Nanobody variants against ribosomal protein bS6

The target was small ribosomal subunit protein bS6 from Alphaproteobacteria.

Target sequence: MSNYEHVIISRPDISSTQVEEMVKHLGEKLKPLGGKVVGTEYWGLKNLAYRIKKNRKAHYSMLQIEAPAAAIHEIERQHRINEDILRYMSIRVEEFPEGPSPIMAKREERRRRDESDRR

Starting nanobody, numbered sequentially along the chain: QVQLVESGGALVQPGGSLRLSCAASGFTPRVYRYRWYRQAPGKEREWVAGILSGNDKTSYEDSVEGRFTISRDDARNTVYLQMNSLKPEDTAVYYCTKIDYDFELGRGYIYWGQGTQVTVSS

A model of the two together, with the target as the first chain:
Amino acid sequence: MSNYEHVIISRPDISSTQVEEMVKHLGEKLKPLGGKVVGTEYWGLKNLAYRIKKNRKAHYSMLQIEAPAAAIHEIERQHRINEDILRYMSIRVEEFPEGPSPIMAKREERRRRDESDRR
Amino acid sequence: QVQLVESGGALVQPGGSLRLSCAASGFTPRVYRYRWYRQAPGKEREWVAGILSGNDKTSYEDSVEGRFTISRDDARNTVYLQMNSLKPEDTAVYYCTKIDYDFELGRGYIYWGQGTQVTVSS
Repeated sequence: MSNYEHVIISRPDISSTQVEEMVKHLGEKLKPLGGKVVGTEYWGLKNLAYRIKKNRKAHYSMLQIEAPAAAIHEIERQHRINEDILRYMSIRVEEFPEGPSPIMAKREERRRRDESDRR
Repeated sequence: QVQLVESGGALVQPGGSLRLSCAASGFTPRVYRYRWYRQAPGKEREWVAGILSGNDKTSYEDSVEGRFTISRDDARNTVYLQMNSLKPEDTAVYYCTKIDYDFELGRGYIYWGQGTQVTVSS
């Protein structure tokens, strides 16, 4: 059982109400998987720094999730087939990686496994 | 490379005010969050306040809400913590953190400052 920060970005052409409903349904999907949403934040409809699947904007949402890793992997699998979700990431709160070293190696370190940051 | 430098910690009397600053340097993705944490002697580090880029949504731990205000200045890449009505229990080392959300790489990164000491006593 771990704490995750789960961020999703969604197609700009759905409404913020539809995004809110999608986040609520995600919480319902987590319950039978042993997961629990302990908080949510809607970050707004934002310009993207670069196009993602031909979109220049996206809805940003964050969920704070307590769950086993298997539950996070399952919802990510479901996201991969959801046409409304452009990108997502899960970051284990107590395991966030330290930011890139003072010299950020653009090529060799980009492909490292995404590790949740630490404390 | 992102570096965070806190400043503004001092000795202050109960009821006083301080403003902490945290200056960030280095590349920053479009979506990021600043958080302030504090750690009193003999206690675990605890979250104090946070602010999200873009919409300036703020959040606070219950014991500081109404007394502390987090804000940011994009032009200076700096975040502030205004602390009013300070109490002895606010005595701690205060840490600034920054969380960068890099959706191109699918990774989150957290950076910590060195901390700045706030002491509230008469």

The structures and binding effects described here, however plausible, were computed and not measured.

Carrying R33->E in CDR1, the first round's binder was predicted to bind far worse than the starting design. R33 had formed a salt bridge with target E41, and the variant could not be placed reliably on the target. Glutamate probably turned that attraction into repulsion.

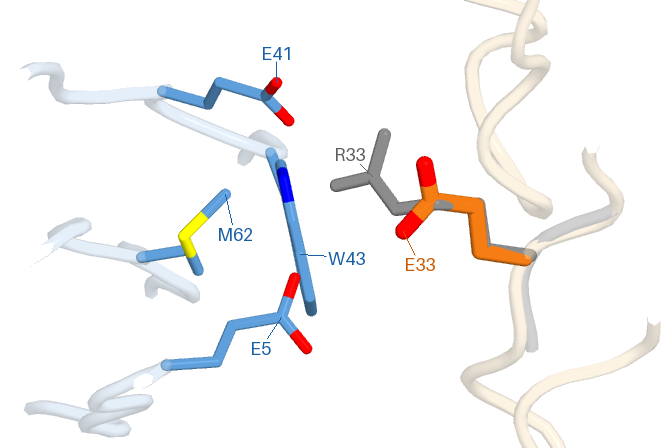
R33->E laid onto the earlier pose, with the old side chain gray, the new one orange and target E5, E41, W43 and M62 blue. Only one of the repeated predictions is pictured each time, with dashes for its possible hydrogen bonds; the text goes by what most predictions agree on, which may be fewer bonds.

Relative to the starting design, G106->S in CDR3 made a far better predicted binder, and it was kept. Glycine had grazed target M89, while serine, in a shifted pose, brushed R87, Y88 and M89. Such light contacts hardly explain the gain, though serine may have steadied the loop by restricting its backbone.

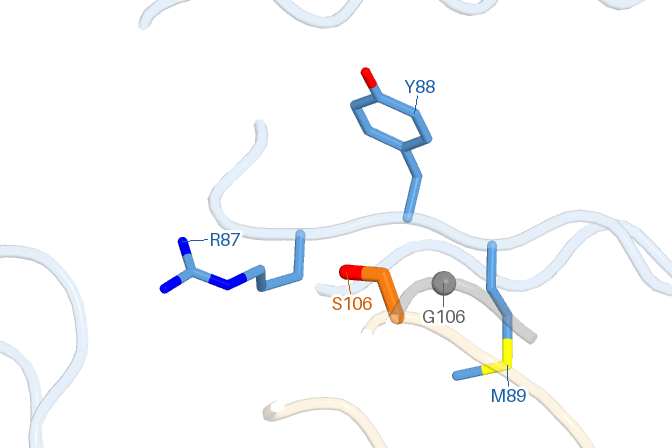
G106->S near target R87, Y88 and M89, with the old binder laid onto the new pose.

Predicted binding after S59->F in CDR2 was about unchanged, so serine stayed. It had made no lasting contact, whereas phenylalanine rested on target E98, and the pose moved so that binder F103 met target R87. The added contacts brought no evident benefit.

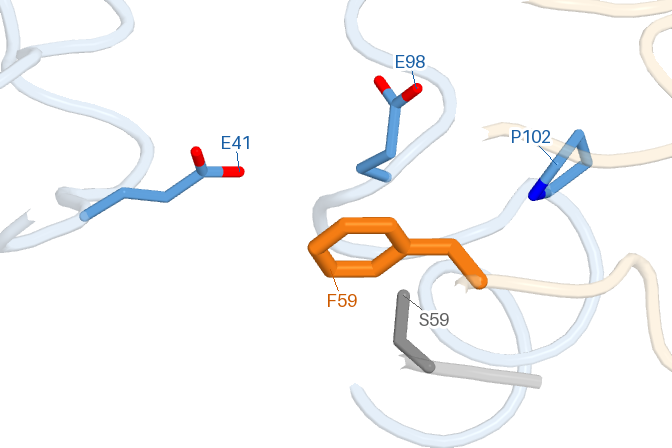
S59->F with target E41, E98 and P102.

Modelled engagement of the target strengthened with I99->T in CDR3, which joined S106 in the best design so far. Isoleucine had lightly touched target E5 and I91, and threonine grazed only I91. The binder resettled with its F103 against target R87, so the smaller, more polar residue may have helped indirectly.

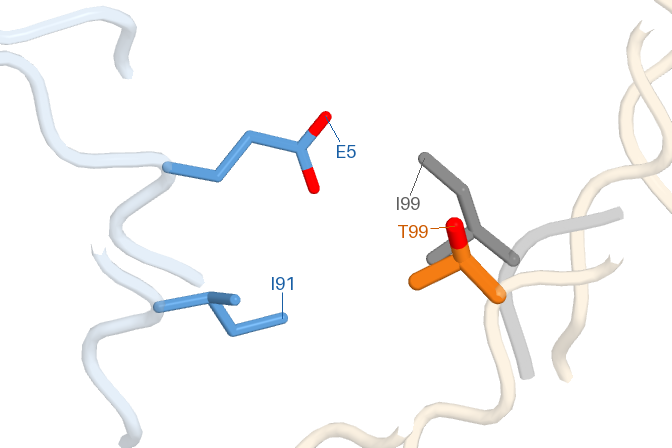
I99->T with target E5 and I91.

With R33->S, the binder was predicted to bind far worse than the best design so far. Arginine by now bridged both target E41 and E98, and the variant had no dependable pose. A short, neutral serine could replace neither salt bridge, which suggested that losing the arginine was costly even without repulsion.

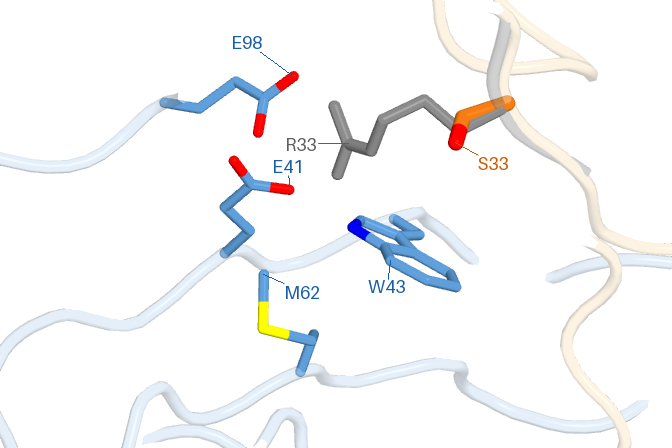
R33->S laid onto the earlier pose, beside target E41, W43, M62 and E98.

Against the best design so far, G108->I in CDR3 gave a much poorer predicted binder. Glycine had skimmed target M89 and I91. Isoleucine pressed on both and on S90, but the pose shifted, parting binder Y101 from target I91 and binder F103 from target R87. Its bulk probably pushed the loop out of position on this strand.

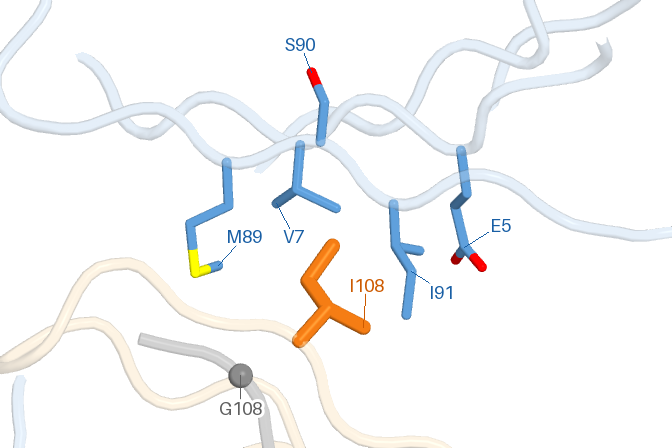
G108->I with target E5, V7, M89, S90 and I91.

Computed binding fell sharply after R33->D. The salt bridges to target E41 and E98 gave way to no reliable pose, plausibly because aspartate put a negative charge beside two others.

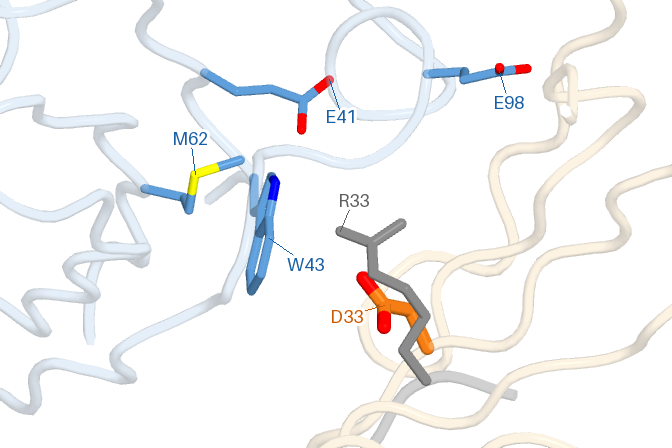
R33->D with target E41, W43, M62 and E98.

Predicted engagement by the G108->M variant waned greatly. Where glycine had hardly met the target, methionine lay across its E5, V7, M89, S90 and I91. The binder moved, however, and its R35 lost a salt bridge to target E5 while its Y101 left I91. Even a flexible side chain seemed to displace more useful contacts here.

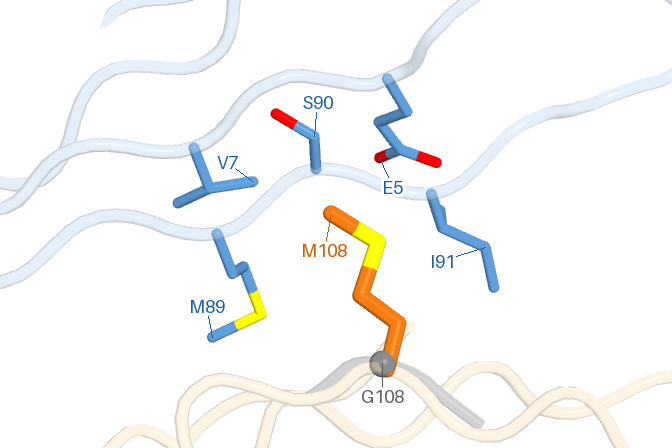
G108->M with target E5, V7, M89, S90 and I91.

Carrying R107->W in CDR3, the binder was expected to bind far worse than the best design so far. Arginine had only brushed target M89, whereas tryptophan lay against R118 and R119 at the target's C terminus. Binder R35 lost its packing on target P97, as did binder F103 on target R87, so the large ring may have favored a poorer orientation.

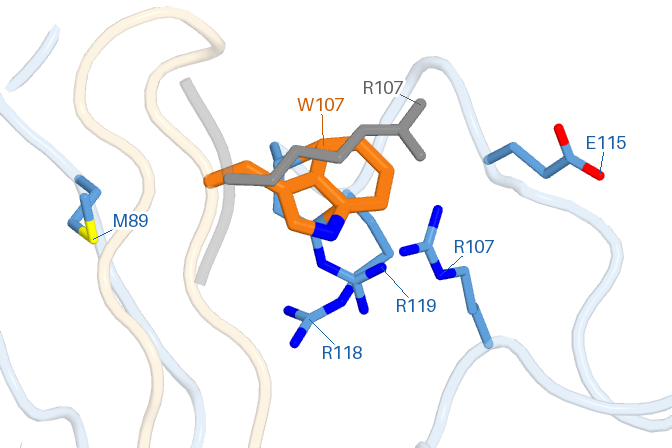
Binder R107->W with target M89, R107, E115, R118 and R119, the old binder laid onto the new pose.

Compared with the best design so far, R33->M made a poorer predicted binder. Methionine traded the salt bridges to target E41 and E98 for packing against W43. In the altered pose, binder W112 reached target F96, but binder R35 and W47 both left target P97, and W47 also left E98. The nonpolar contacts may have partly offset the lost charge.

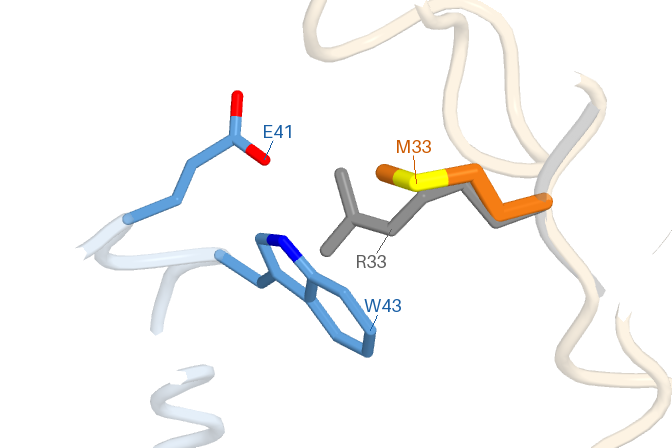
R33->M with target E41 and W43, the old binder laid onto the new pose.

Modelled binding after E104->L in CDR3 stayed about level, and the substitution was not kept. Both residues leaned on target Y50 and made a backbone hydrogen bond to it, so the negative charge appeared dispensable.

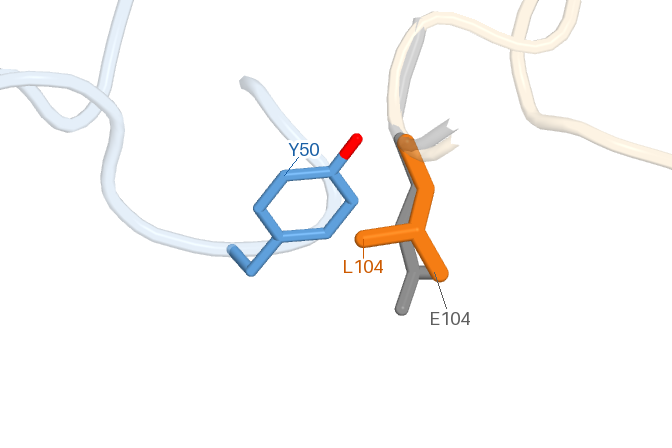
E104->L with target Y50.

Predicted engagement persisted essentially unchanged with R30->I in CDR1, and arginine was retained. It had lain against target loop residues L48 and A49, and isoleucine covered these along with N47. Either side chain could apparently supply the nonpolar surface used there.

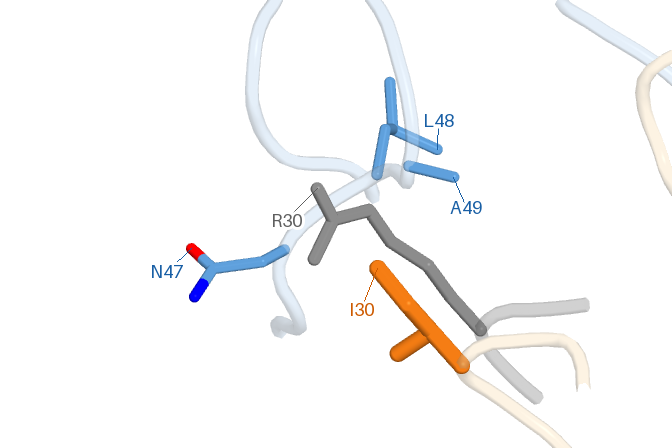
R30->I with target N47, L48 and A49.

With E104->D, the binder was computed to bind worse than the best design so far. Aspartate still sat against target Y50, but the hydrogen bond was no longer a backbone one, and the pose shifted. Being one carbon shorter than glutamate, it may have needed a less favorable loop position to make that bond.

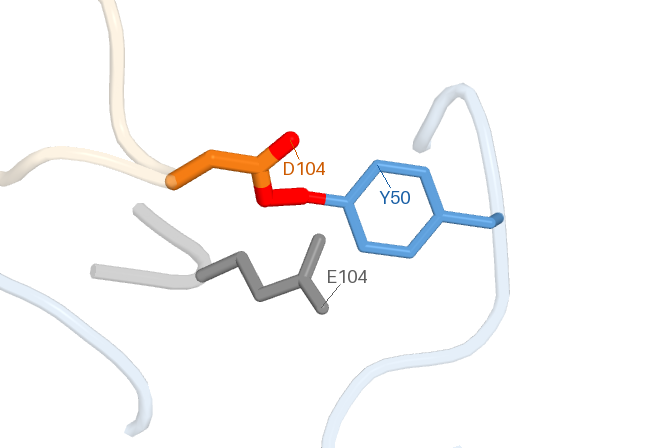
E104->D with target Y50.

Relative to the best design so far, R33->I made a far poorer predicted binder. Isoleucine met target W43 in place of the bridges to E41 and E98, and a shift brought binder S59 onto target P102. Its branched shape perhaps adapted less well than methionine had.

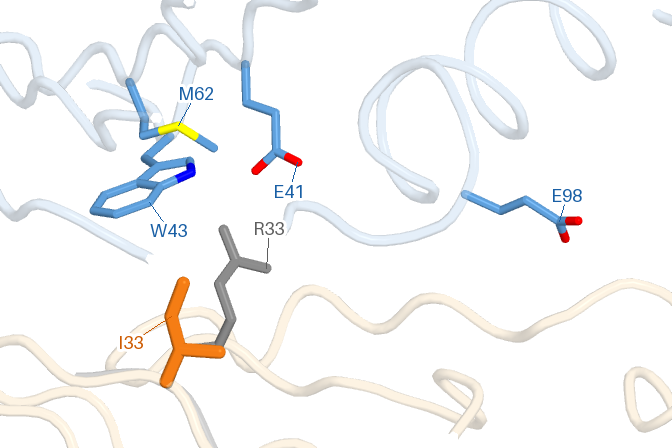
R33->I with target E41, W43, M62 and E98.

Predicted binding improved after G54->I in CDR2, and the substitution was carried forward. Glycine had just reached target K46, while isoleucine nestled against W43, K46 and Y60. Covering two aromatic rings and lysine's aliphatic stem probably supplied the gain. Binder R30 also gained a hydrogen bond to the target N47 backbone, although binder R30, V31 and F103 lost packing on target A49, Y60 and R87, respectively.

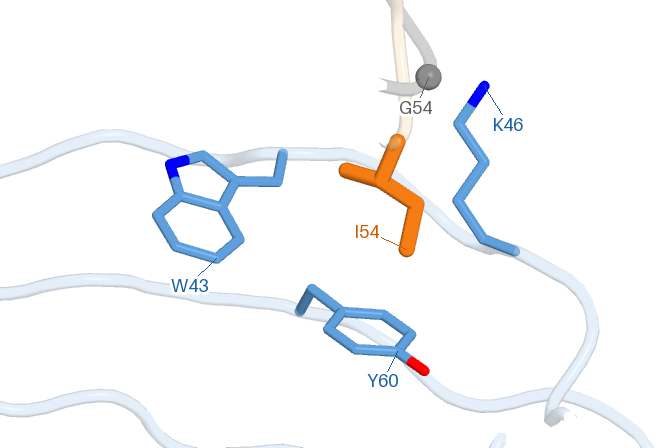
G54->I with target W43, K46 and Y60.

Computed engagement by the E104->N variant held about steady, so glutamate remained. In this design glutamate simply rested on target Y50. Asparagine kept that contact and added a backbone hydrogen bond, without apparent advantage.

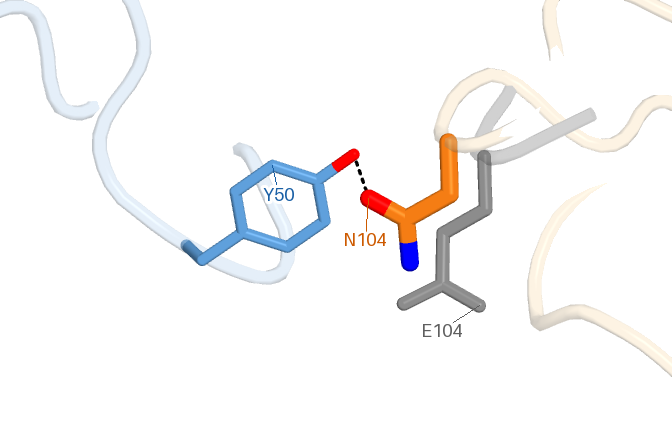
E104->N with target Y50.

Carrying R33->G, the binder was predicted to bind far worse than the best design so far. Arginine had bridged target E41 and E98, whereas glycine held no stable contact. As the pose moved, the salt bridges from binder R35 to target E98 and binder R45 to target E94 broke, and binder W47 left target P97. R33 thus seemed to anchor this whole side of the interface.

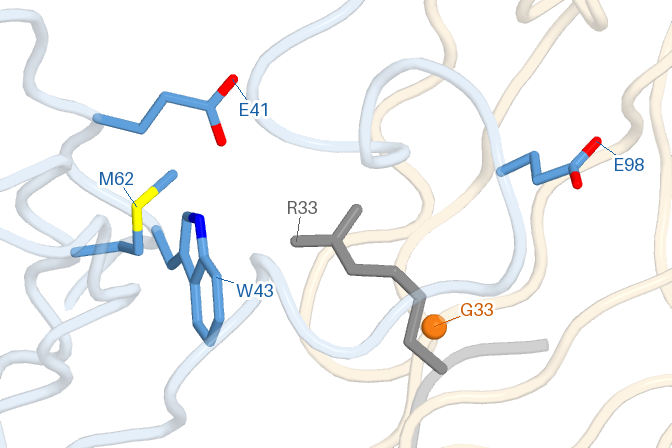
R33->G with target E41, W43, M62 and E98.

The best design overall combined G54->I, I99->T and G106->S. It was predicted to bind far better than the start, with a confidently modelled interface.

Final sequence: QVQLVESGGALVQPGGSLRLSCAASGFTPRVYRYRWYRQAPGKEREWVAGILSINDKTSYEDSVEGRFTISRDDARNTVYLQMNSLKPEDTAVYYCTKTDYDFELSRGYIYWGQGTQVTVSS

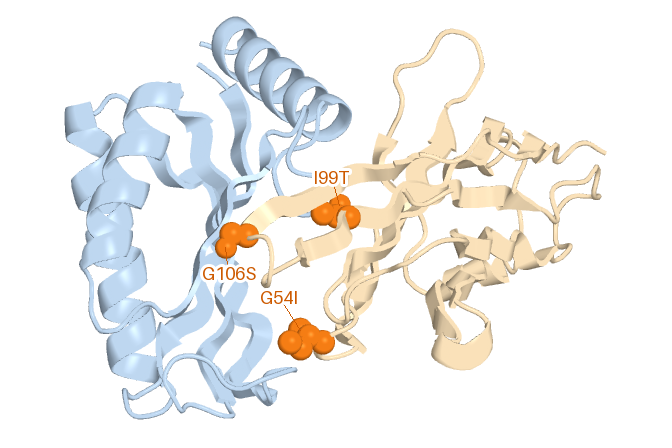
The whole final complex, with the target pale blue, the binder pale orange and the side chains that differ from the start as orange spheres.

The predictions favored positive charge facing the target's acidic residues. Binder R33, paired with target E41 and E98, outperformed every replacement tried. Binder R35 bridged target E5 and E98, and binder R45 bridged target E94. Aromatic binder residues covered nonpolar surface, with Y101 and F103 together spanning target V7, I9, W43, Y60, M89 and I91, and framework Y37 and W47 on target P97. Apart from R33, these roles rested on modelled contacts alone.

The predictions also favored a hydrophobic isoleucine at binder position 54, against target W43, K46 and Y60, and the small polar residues T99 and S106 in CDR3. Binder position 30 tolerated isoleucine, 59 phenylalanine, and 104 leucine or asparagine. The changes they argued against were replacing R33, putting bulk in place of G108, and introducing tryptophan at 107 or aspartate at 104.